# An Antibody Fv Against a Putative Pterin-4-alpha-carbinolamine Dehydratase

A glutamine at the end of a strand, touched by both antibody chains, marked the binding site on the target, a bacterial putative pterin-4-alpha-carbinolamine dehydratase. All structures here were modeled, so every effect on binding is a prediction rather than a measurement.

Target sequence: MAALLSDIEIQRMLGKISGWSRKGDTITKTFQFKDFLSAIDFVGGVSGVAEKANHHPDIDIRYNKVTFTLSTHSESGITQKDLDMAAQIDHVLETQPPV

Starting Fv: VH: EVQLVESGGGLVQPGGSLRLSCAASGFILGAHEMNWVRQAPGKGLEWVGEIRQLFGKITTHYAESVKGRFTISRDDSKNSLYLQMNSLKTEDTAVYYCARLWSVIDIEDNKPLGEGPWGQGTTVTVSS VL: DIVMTQTPLSLSVTPGQPASISCKSSQSLVNEGGDNSLNWVLQKPGQSPQRLIYEASNRDSGVPDRFSGSGSGTDFTLKISRVEAEDVGVYYCMQDLDLPTFGQGTKLEIK

Co-folded model of the target and the binder:
Amino acid sequence: MAALLSDIEIQRMLGKISGWSRKGDTITKTFQFKDFLSAIDFVGGVSGVAEKANHHPDIDIRYNKVTFTLSTHSESGITQKDLDMAAQIDHVLETQPPV
Amino acid sequence: EVQLVESGGGLVQPGGSLRLSCAASGFILGAHEMNWVRQAPGKGLEWVGEIRQLFGKITTHYAESVKGRFTISRDDSKNSLYLQMNSLKTEDTAVYYCARLWSVIDIEDNKPLGEGPWGQGTTVTVSS
Amino acid sequence: DIVMTQTPLSLSVTPGQPASISCKSSQSLVNEGGDNSLNWVLQKPGQSPQRLIYEASNRDSGVPDRFSGSGSGTDFTLKISRVEAEDVGVYYCMQDLDLPTFGQGTKLEIK
């Protein structure tokens, strides 16, 4: 069970990661890829990480642009699970493509 | 921080073979689309080929001028990219660069993510 | 292949004066996402190439703001508002909508 983060905690943690911004009770980031297949492949990599963590982002795909939106719906806000998943999504870009 | 270093250039006769290497540091090479680009003496840049991995499958594409003669591969354990050049011709004489020509863009910050450099190049001379 | 045509192929500029380089493509470089797949690359004397501009108008990190890119579709322009000695080299446009192709290059020299 994850507890809601305070506004100050969220601000501090967003300062440690790049490109994630807060929109109300969510955090969001948009990535731009070379083409559609690269975008879908990246989403595939994120899907594996999200399943292992049992915490899933909302995913919006517009051709080569992918927007992730994270919140903890059961808590109606932002928890440490959201910040941890944000960091893991960023890490997918730094690792070899999933098998 | 990120670096690409080419090696393996040299003098070779027409019809010969040569293998170029590109060692990456500061990033995982296999996570990115990688390219070879060449520059003949006194000439402009010419794209040679690319290697990428999508859905667990490695794919390669080549410029028409080298298709069937050149093969791009990588060795993830050495974080290295290779260009195997066969049936070399005098027109293949050039400086060969490895490069990451495109990188993911973080739209909110308008910054490329995982941006990589060009290597410093390795010279291939094909002559009798 | 998408053909990229640069003009001029050579340019001599007095320091402090502006410079402009044109790049035309044989077909539209607008991708399905609405972005122009056009890059500007500089090769300084004795150095490896480096990208200056991506998506027609976005400066890469560390590129001085005297460099600007513009254009859409098939017609693109790189402008240098005030040329400095360090700007000498060969400028290439490159498309990456399909398999990459380069323009012929524009050699920039100081008068």

Numbering is sequential along each chain, not by an antibody scheme. Initially, heavy-chain I105 and I107 in CDR-H3 formed backbone hydrogen bonds with that glutamine, target Q32, and with target T30. CDR-H2 lay against the target helix carrying L37, I40 and D41, while CDR-L1 met target Y63 and K65. Each variant was built on, and compared with, the best design so far, called the reference.

## The flanks of the site

Heavy-chain Q53M + G56W + E108I was predicted to bind worse than the starting design. The tryptophan reached target P97 and P98, but the methionine loosened an existing contact with target P97, and the isoleucine only grazed the surface. Light-chain N31 also lost target Y63. No single substitution could be blamed.

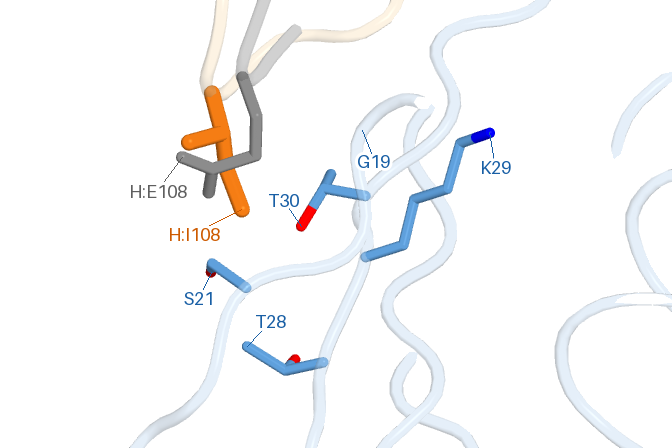
Heavy-chain E108I near target G19, S21, T28, K29 and T30, with the old side chain gray, the new one orange and the target blue. Here and below, any dashes link polar atoms that lie close in one sampled model; the text goes by what most predictions agree on, which may be fewer bonds.

Light-chain D35I alone was predicted to be deleterious. The aspartate had formed a salt bridge with target K65, whereas isoleucine merely brushed target Y63 and N64. This polar patch probably suited a negative charge better than a hydrocarbon.

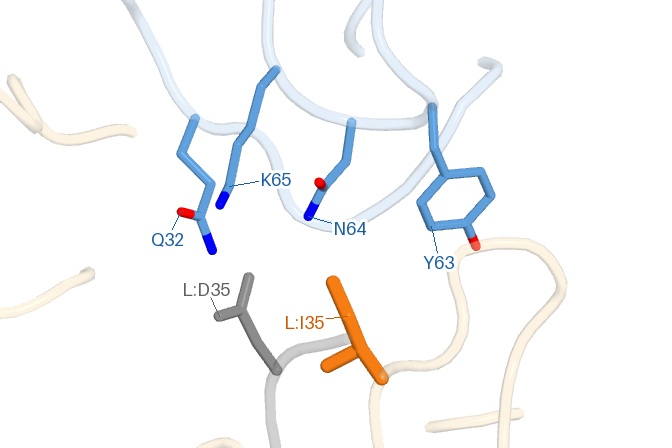
Light-chain D35I beside target Q32, Y63, N64 and K65.

Heavy-chain A31S + D106V with light-chain P100T was predicted to be beneficial and became the reference. In CDR-H1, where alanine had made little contact, serine hydrogen-bonded to the backbone of target T95 and Q96. The valine exchanged a salt bridge with target K29 for packing, and the threonine had no stable target partner. Light-chain G33 also gained a backbone hydrogen bond to target K65. The new bonds may have helped, although no substitution was isolated.

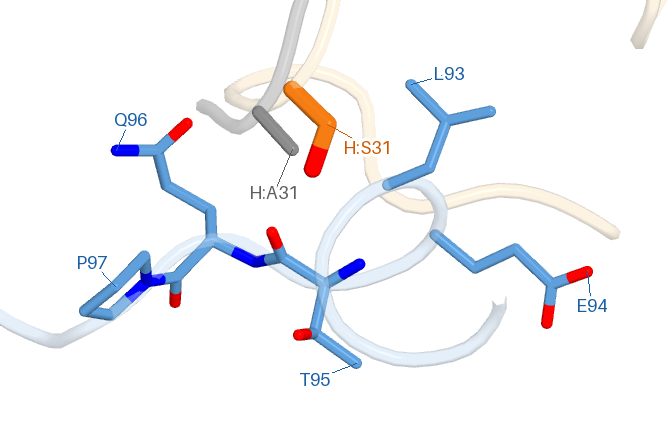
Heavy-chain A31S beside target L93 through P97.

Light-chain D35E was predicted to be neutral and was not retained at this step. The longer side chain kept the salt bridge to target K65, hydrogen-bonded to target N64, and packed against target Q32 instead of hydrogen-bonding to it. Set beside the isoleucine result, this suggested that charge mattered more than length.

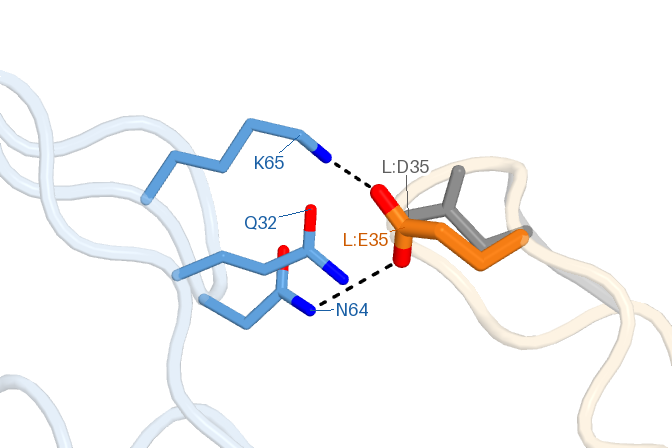
Light-chain D35E with target Q32, N64 and K65.

## The helix and the surrounding loops

Heavy-chain F55R + W102Y + D109Y with light-chain E32W was predicted to bind far worse. Arginine kept the backbone hydrogen bond to target D41 but gave up the phenylalanine's packing against target L37, I40 and D41, plausibly uncovering a nonpolar patch. Hydrogen bonds from heavy-chain D109 to target S18 and from light-chain G33 to target K65 also disappeared. New bonds from heavy-chain Y102 to the target backbone did not rescue the variant.

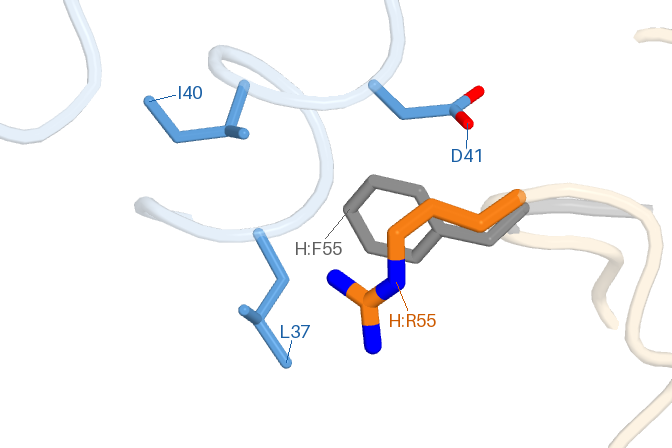
Heavy-chain F55R facing target L37, I40 and D41.

Heavy-chain S31L + F55L + D109L with light-chain D35E was predicted to be advantageous, and all four were carried forward. Heavy-chain L31 traded hydrogen bonds for packing against target T95 and Q96, and heavy-chain L109 made a similar trade at target S18, also reaching G19. Heavy-chain L55 preserved the helix contacts. Because the glutamate had been neutral alone, the gain probably came from one or more leucines.

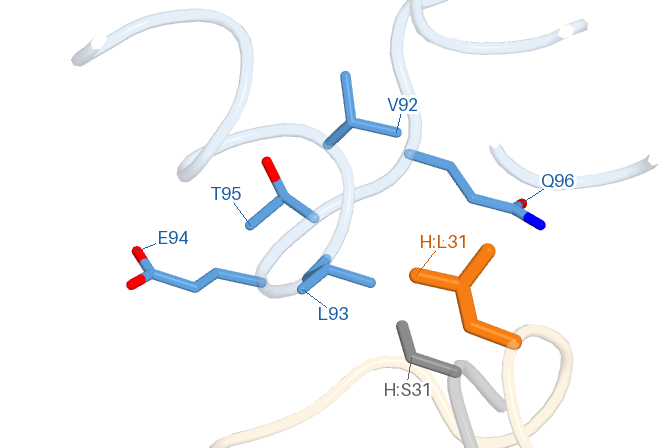
Heavy-chain S31L alongside target V92 through Q96.

Heavy-chain S103G was predicted to be tolerated without benefit, so serine stayed. Neither residue made lasting contact with the target, consistent with a side chain that contributed little to this interface.

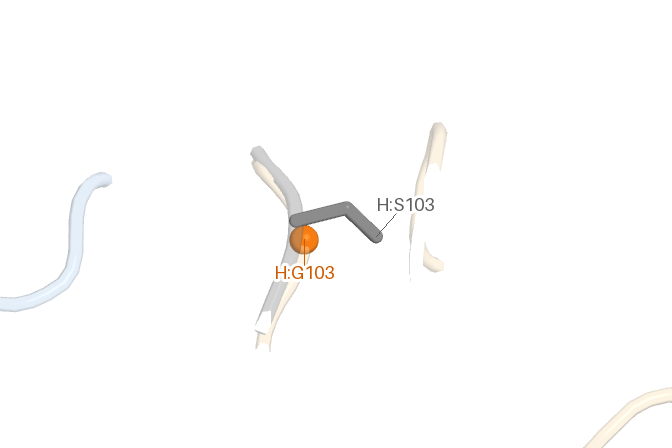
Heavy-chain S103G, with no target residue near enough to draw.

Binding was predicted to worsen with heavy-chain V104W. Valine had nestled against target F31, F33 and L93, and tryptophan retained only the last two. This hydrophobic cluster seemed to fit a compact, branched side chain better than a broad ring.

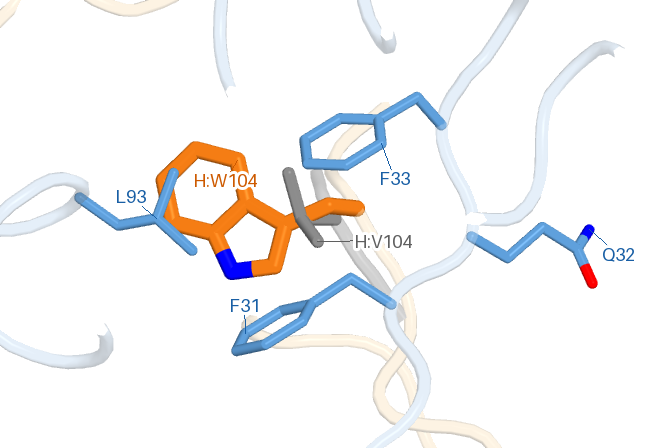
Heavy-chain V104W among target F31, Q32, F33 and L93.

Light-chain E32V + G33I + E35L was predicted to be severely damaging. The valine and isoleucine both lay against target Y63, but the glycine's backbone bond to target K65 vanished, as did the glutamate's links to target Q32, N64 and K65. Nonpolar contact with the tyrosine was apparently a poor replacement for that polar network.

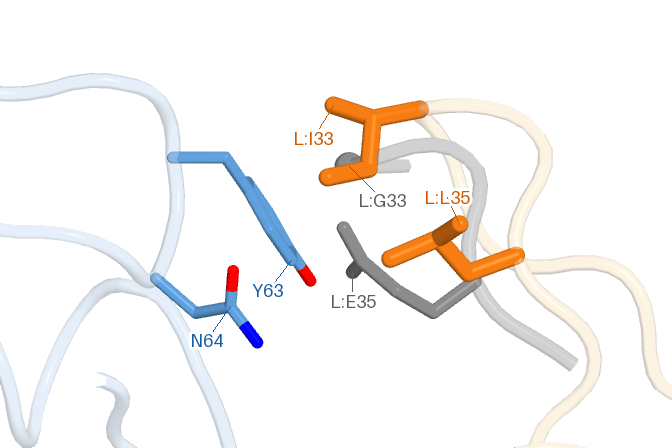
Light-chain G33I + E35L near target Y63 and N64, with the old binder superimposed on the new pose.

Heavy-chain I28T + W102Y + V106P was predicted to be deleterious. The tyrosine added hydrogen bonds to the backbone of target F33 and K34, but the other substitutions surrendered packing against target Q96 and K29. Heavy-chain E108 also lost a hydrogen bond to target T30. Proline restricts the backbone and may have suited this strand-bound segment poorly, though it was not tested alone.

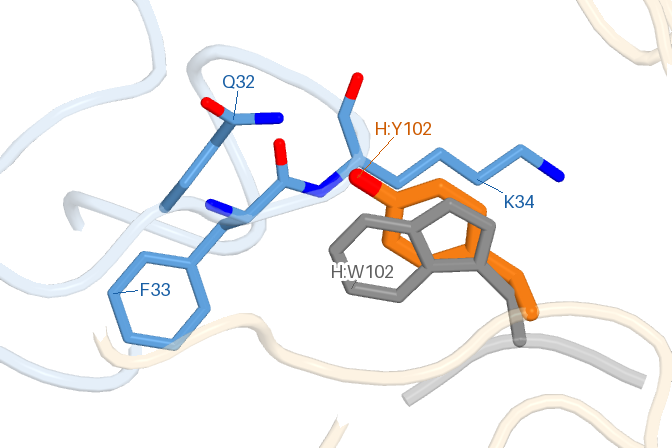
Heavy-chain W102Y next to target Q32, F33 and K34.

The heavy-chain L54K variant was predicted to bind worse. Leucine had rested on target L37, S38 and D41, whereas lysine hardly engaged the surface and formed no salt bridge with target D35 or D41. Proximity to opposite charges did not appear to repay the lost packing.

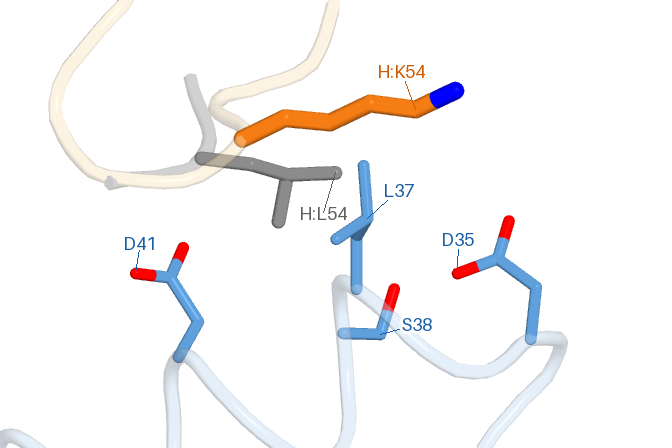
Heavy-chain L54K near target D35, L37, S38 and D41.

## The strand and its charged neighbors

Heavy-chain V104S + I107H + L109S with light-chain E55S was predicted to be strongly deleterious. Within the hydrophobic cluster, heavy-chain S104 held only target F33. Heavy-chain S109 loosened contact with target S18 and G19, and light-chain S55 lacked the glutamate's hydrogen bond to target Q32. The histidine maintained the backbone bond to target T30, suggesting that backbone pairing needed support from the surrounding side chains.

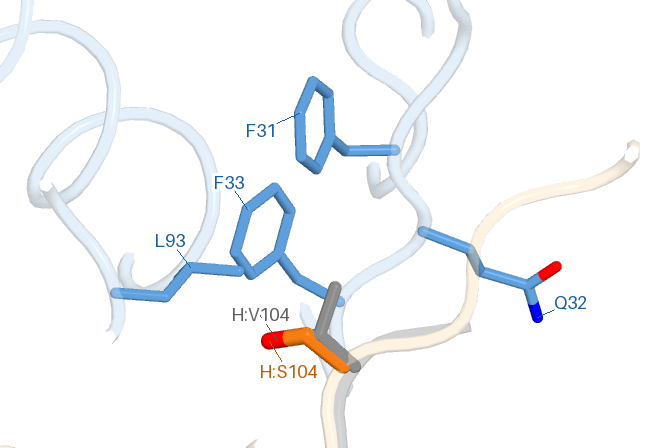
Heavy-chain V104S among target F31, Q32, F33 and L93.

Far worse binding was predicted for heavy-chain E33V with light-chain G33E + E35D. The valine removed a salt bridge to target K34. Light-chain E33 gained one to target K65, but the glycine's backbone bond was lost and light-chain D35 scarcely reached that lysine. Since aspartate had served there before, the other substitutions, or competition between the two acids, were likelier causes.

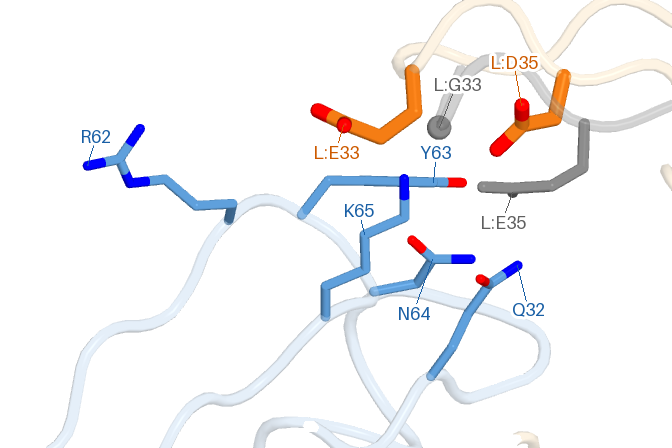
Light-chain G33E + E35D with target Q32 and R62 through K65.

Heavy-chain G116L was predicted to bind better and became the reference. Neither glycine nor leucine at this CDR-H3 position contacted the target consistently, so the contacts did not explain the gain. Leucine allows less backbone freedom and might have steadied the loop.

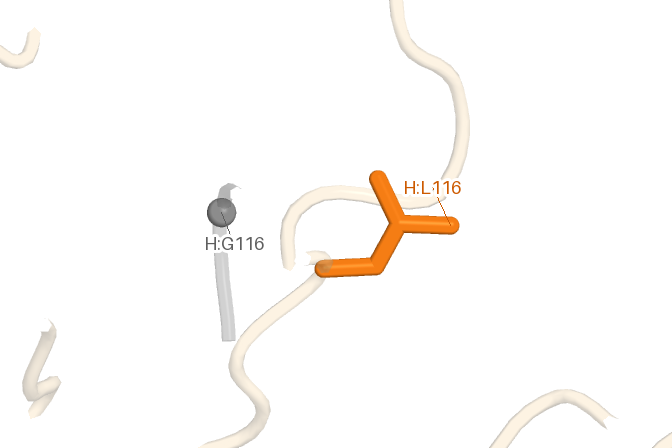
Heavy-chain G116L, with no target residue within drawing range.

## CDR-H2 and CDR-H3

Heavy-chain I28K + L54Y + I105L with light-chain E32L was predicted to be damaging. The tyrosine hydrogen-bonded to target D35 and S38 but no longer packed against target D41, while heavy-chain R52 lost its own bond to target S38. Both new leucines preserved their predecessors' contacts, and the lysine remained peripheral, pointing tentatively to the rearrangement in CDR-H2.

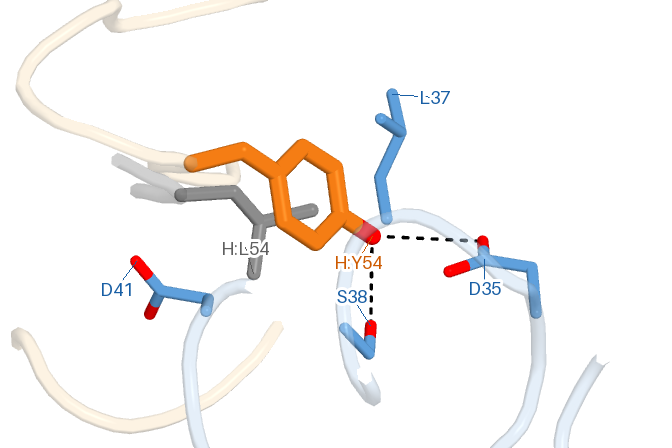
Heavy-chain L54Y facing target D35, L37, S38 and D41.

Heavy-chain I28M + L55D + I105V + L113F was predicted to bind much worse. Aspartate abandoned the packing against target L37, I40 and D41 and placed an acid near another acid, probably an unfavorable pairing. The valine kept the backbone bond to target Q32 without packing against it. Fresh contact between the phenylalanine and target L93 and E94 did not compensate, and the methionine stayed marginal.

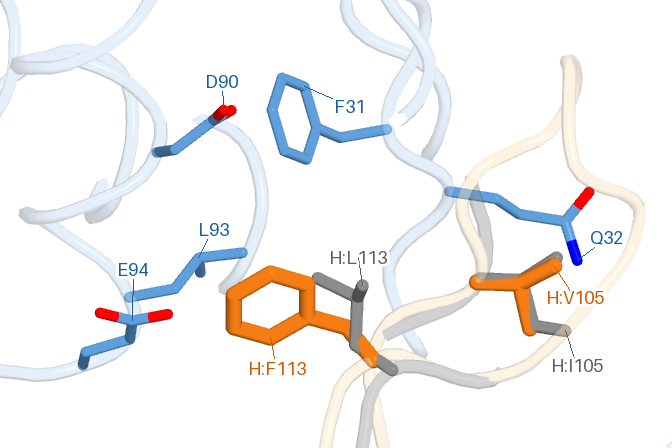
Heavy-chain I105V + L113F with target F31, Q32, D90, L93 and E94.

Heavy-chain L55H + I105V + V106A + E108D was predicted to be highly damaging. Histidine replaced packing against target L37 with a hydrogen bond to its backbone. The other three substitutions shortened side chains along the strand: valine lost packing against target Q32, alanine against target K29, and aspartate lost the glutamate's packing and its hydrogen bonds to target T30. These losses plausibly accumulated, even though each shortening was chemically conservative.

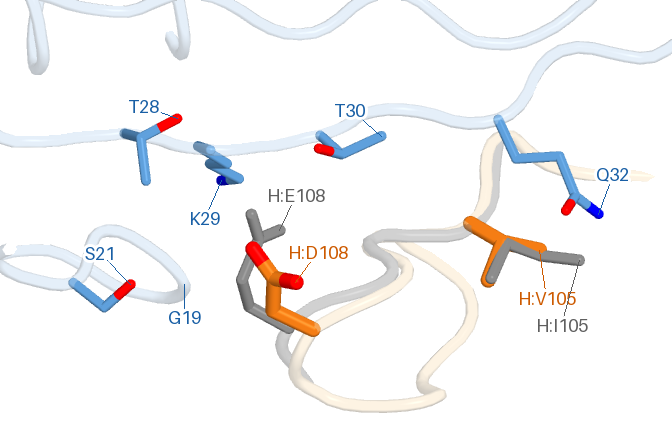
Heavy-chain E108D + I105V near target G19, S21, T28, K29, T30 and Q32.

Heavy-chain R52Y was predicted to be deleterious. Arginine had supplied a salt bridge to target D35 and a hydrogen bond to target S38, while tyrosine found no stable partner. The position appeared to need arginine's reach and positive charge.

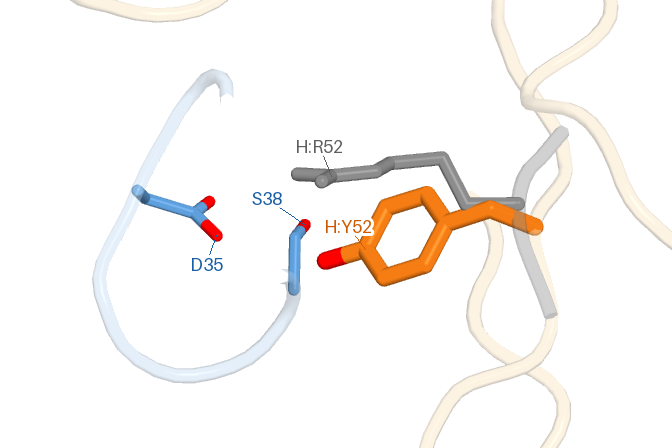
Heavy-chain R52Y beside target D35 and S38.

## The whole interface

The best design overall was the reference established by heavy-chain G116L, and it was predicted to bind far better than the start. It carried heavy-chain A31L + F55L + D106V + D109L + G116L and light-chain D35E + P100T, and its interface was modeled with confidence.

Final Fv: VH: EVQLVESGGGLVQPGGSLRLSCAASGFILGLHEMNWVRQAPGKGLEWVGEIRQLLGKITTHYAESVKGRFTISRDDSKNSLYLQMNSLKTEDTAVYYCARLWSVIVIELNKPLGELPWGQGTTVTVSS VL: DIVMTQTPLSLSVTPGQPASISCKSSQSLVNEGGENSLNWVLQKPGQSPQRLIYEASNRDSGVPDRFSGSGSGTDFTLKISRVEAEDVGVYYCMQDLDLTTFGQGTKLEIK

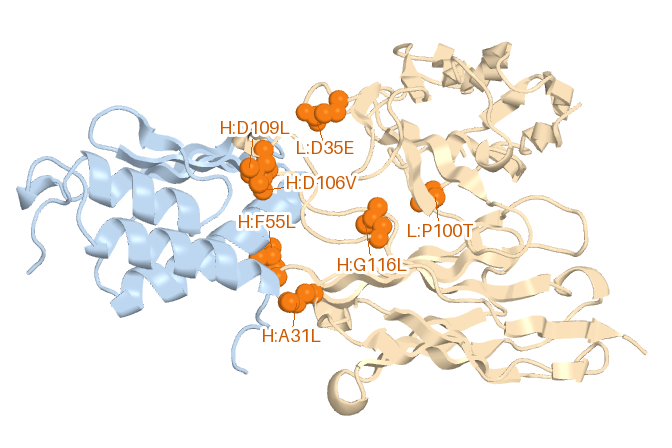
The final complex, with the target pale blue, the binder pale orange and side chains that differ from the start as orange spheres.

Against this target, the predictions favored a CDR-H3 paired with the backbone of target T30 and Q32 through heavy-chain I107 and I105. Around it, they favored compact heavy-chain V104 against target F31 and F33, heavy-chain W102 against target F33 and K34, and enough reach at heavy-chain V106 and E108 to engage target K29 and T30. Nonpolar side chains suited heavy-chain positions 54 and 55 on the helix. Leucines at heavy-chain 31 and 109 were favored as part of a group, and at heavy-chain 116 alone.

The favored charges had specific partners: heavy-chain E33 with target K34, heavy-chain R52 with target D35, and either acid at light-chain 35 with target K65, supported by light-chain G33. Single substitutions argued against removing the latter two charges, placing lysine at heavy-chain 54, or putting tryptophan at heavy-chain 104. Combined variants argued, less specifically, against polar or charged residues at heavy-chain 55, an extensively hydrophobic CDR-L1, and shorter side chains along the strand.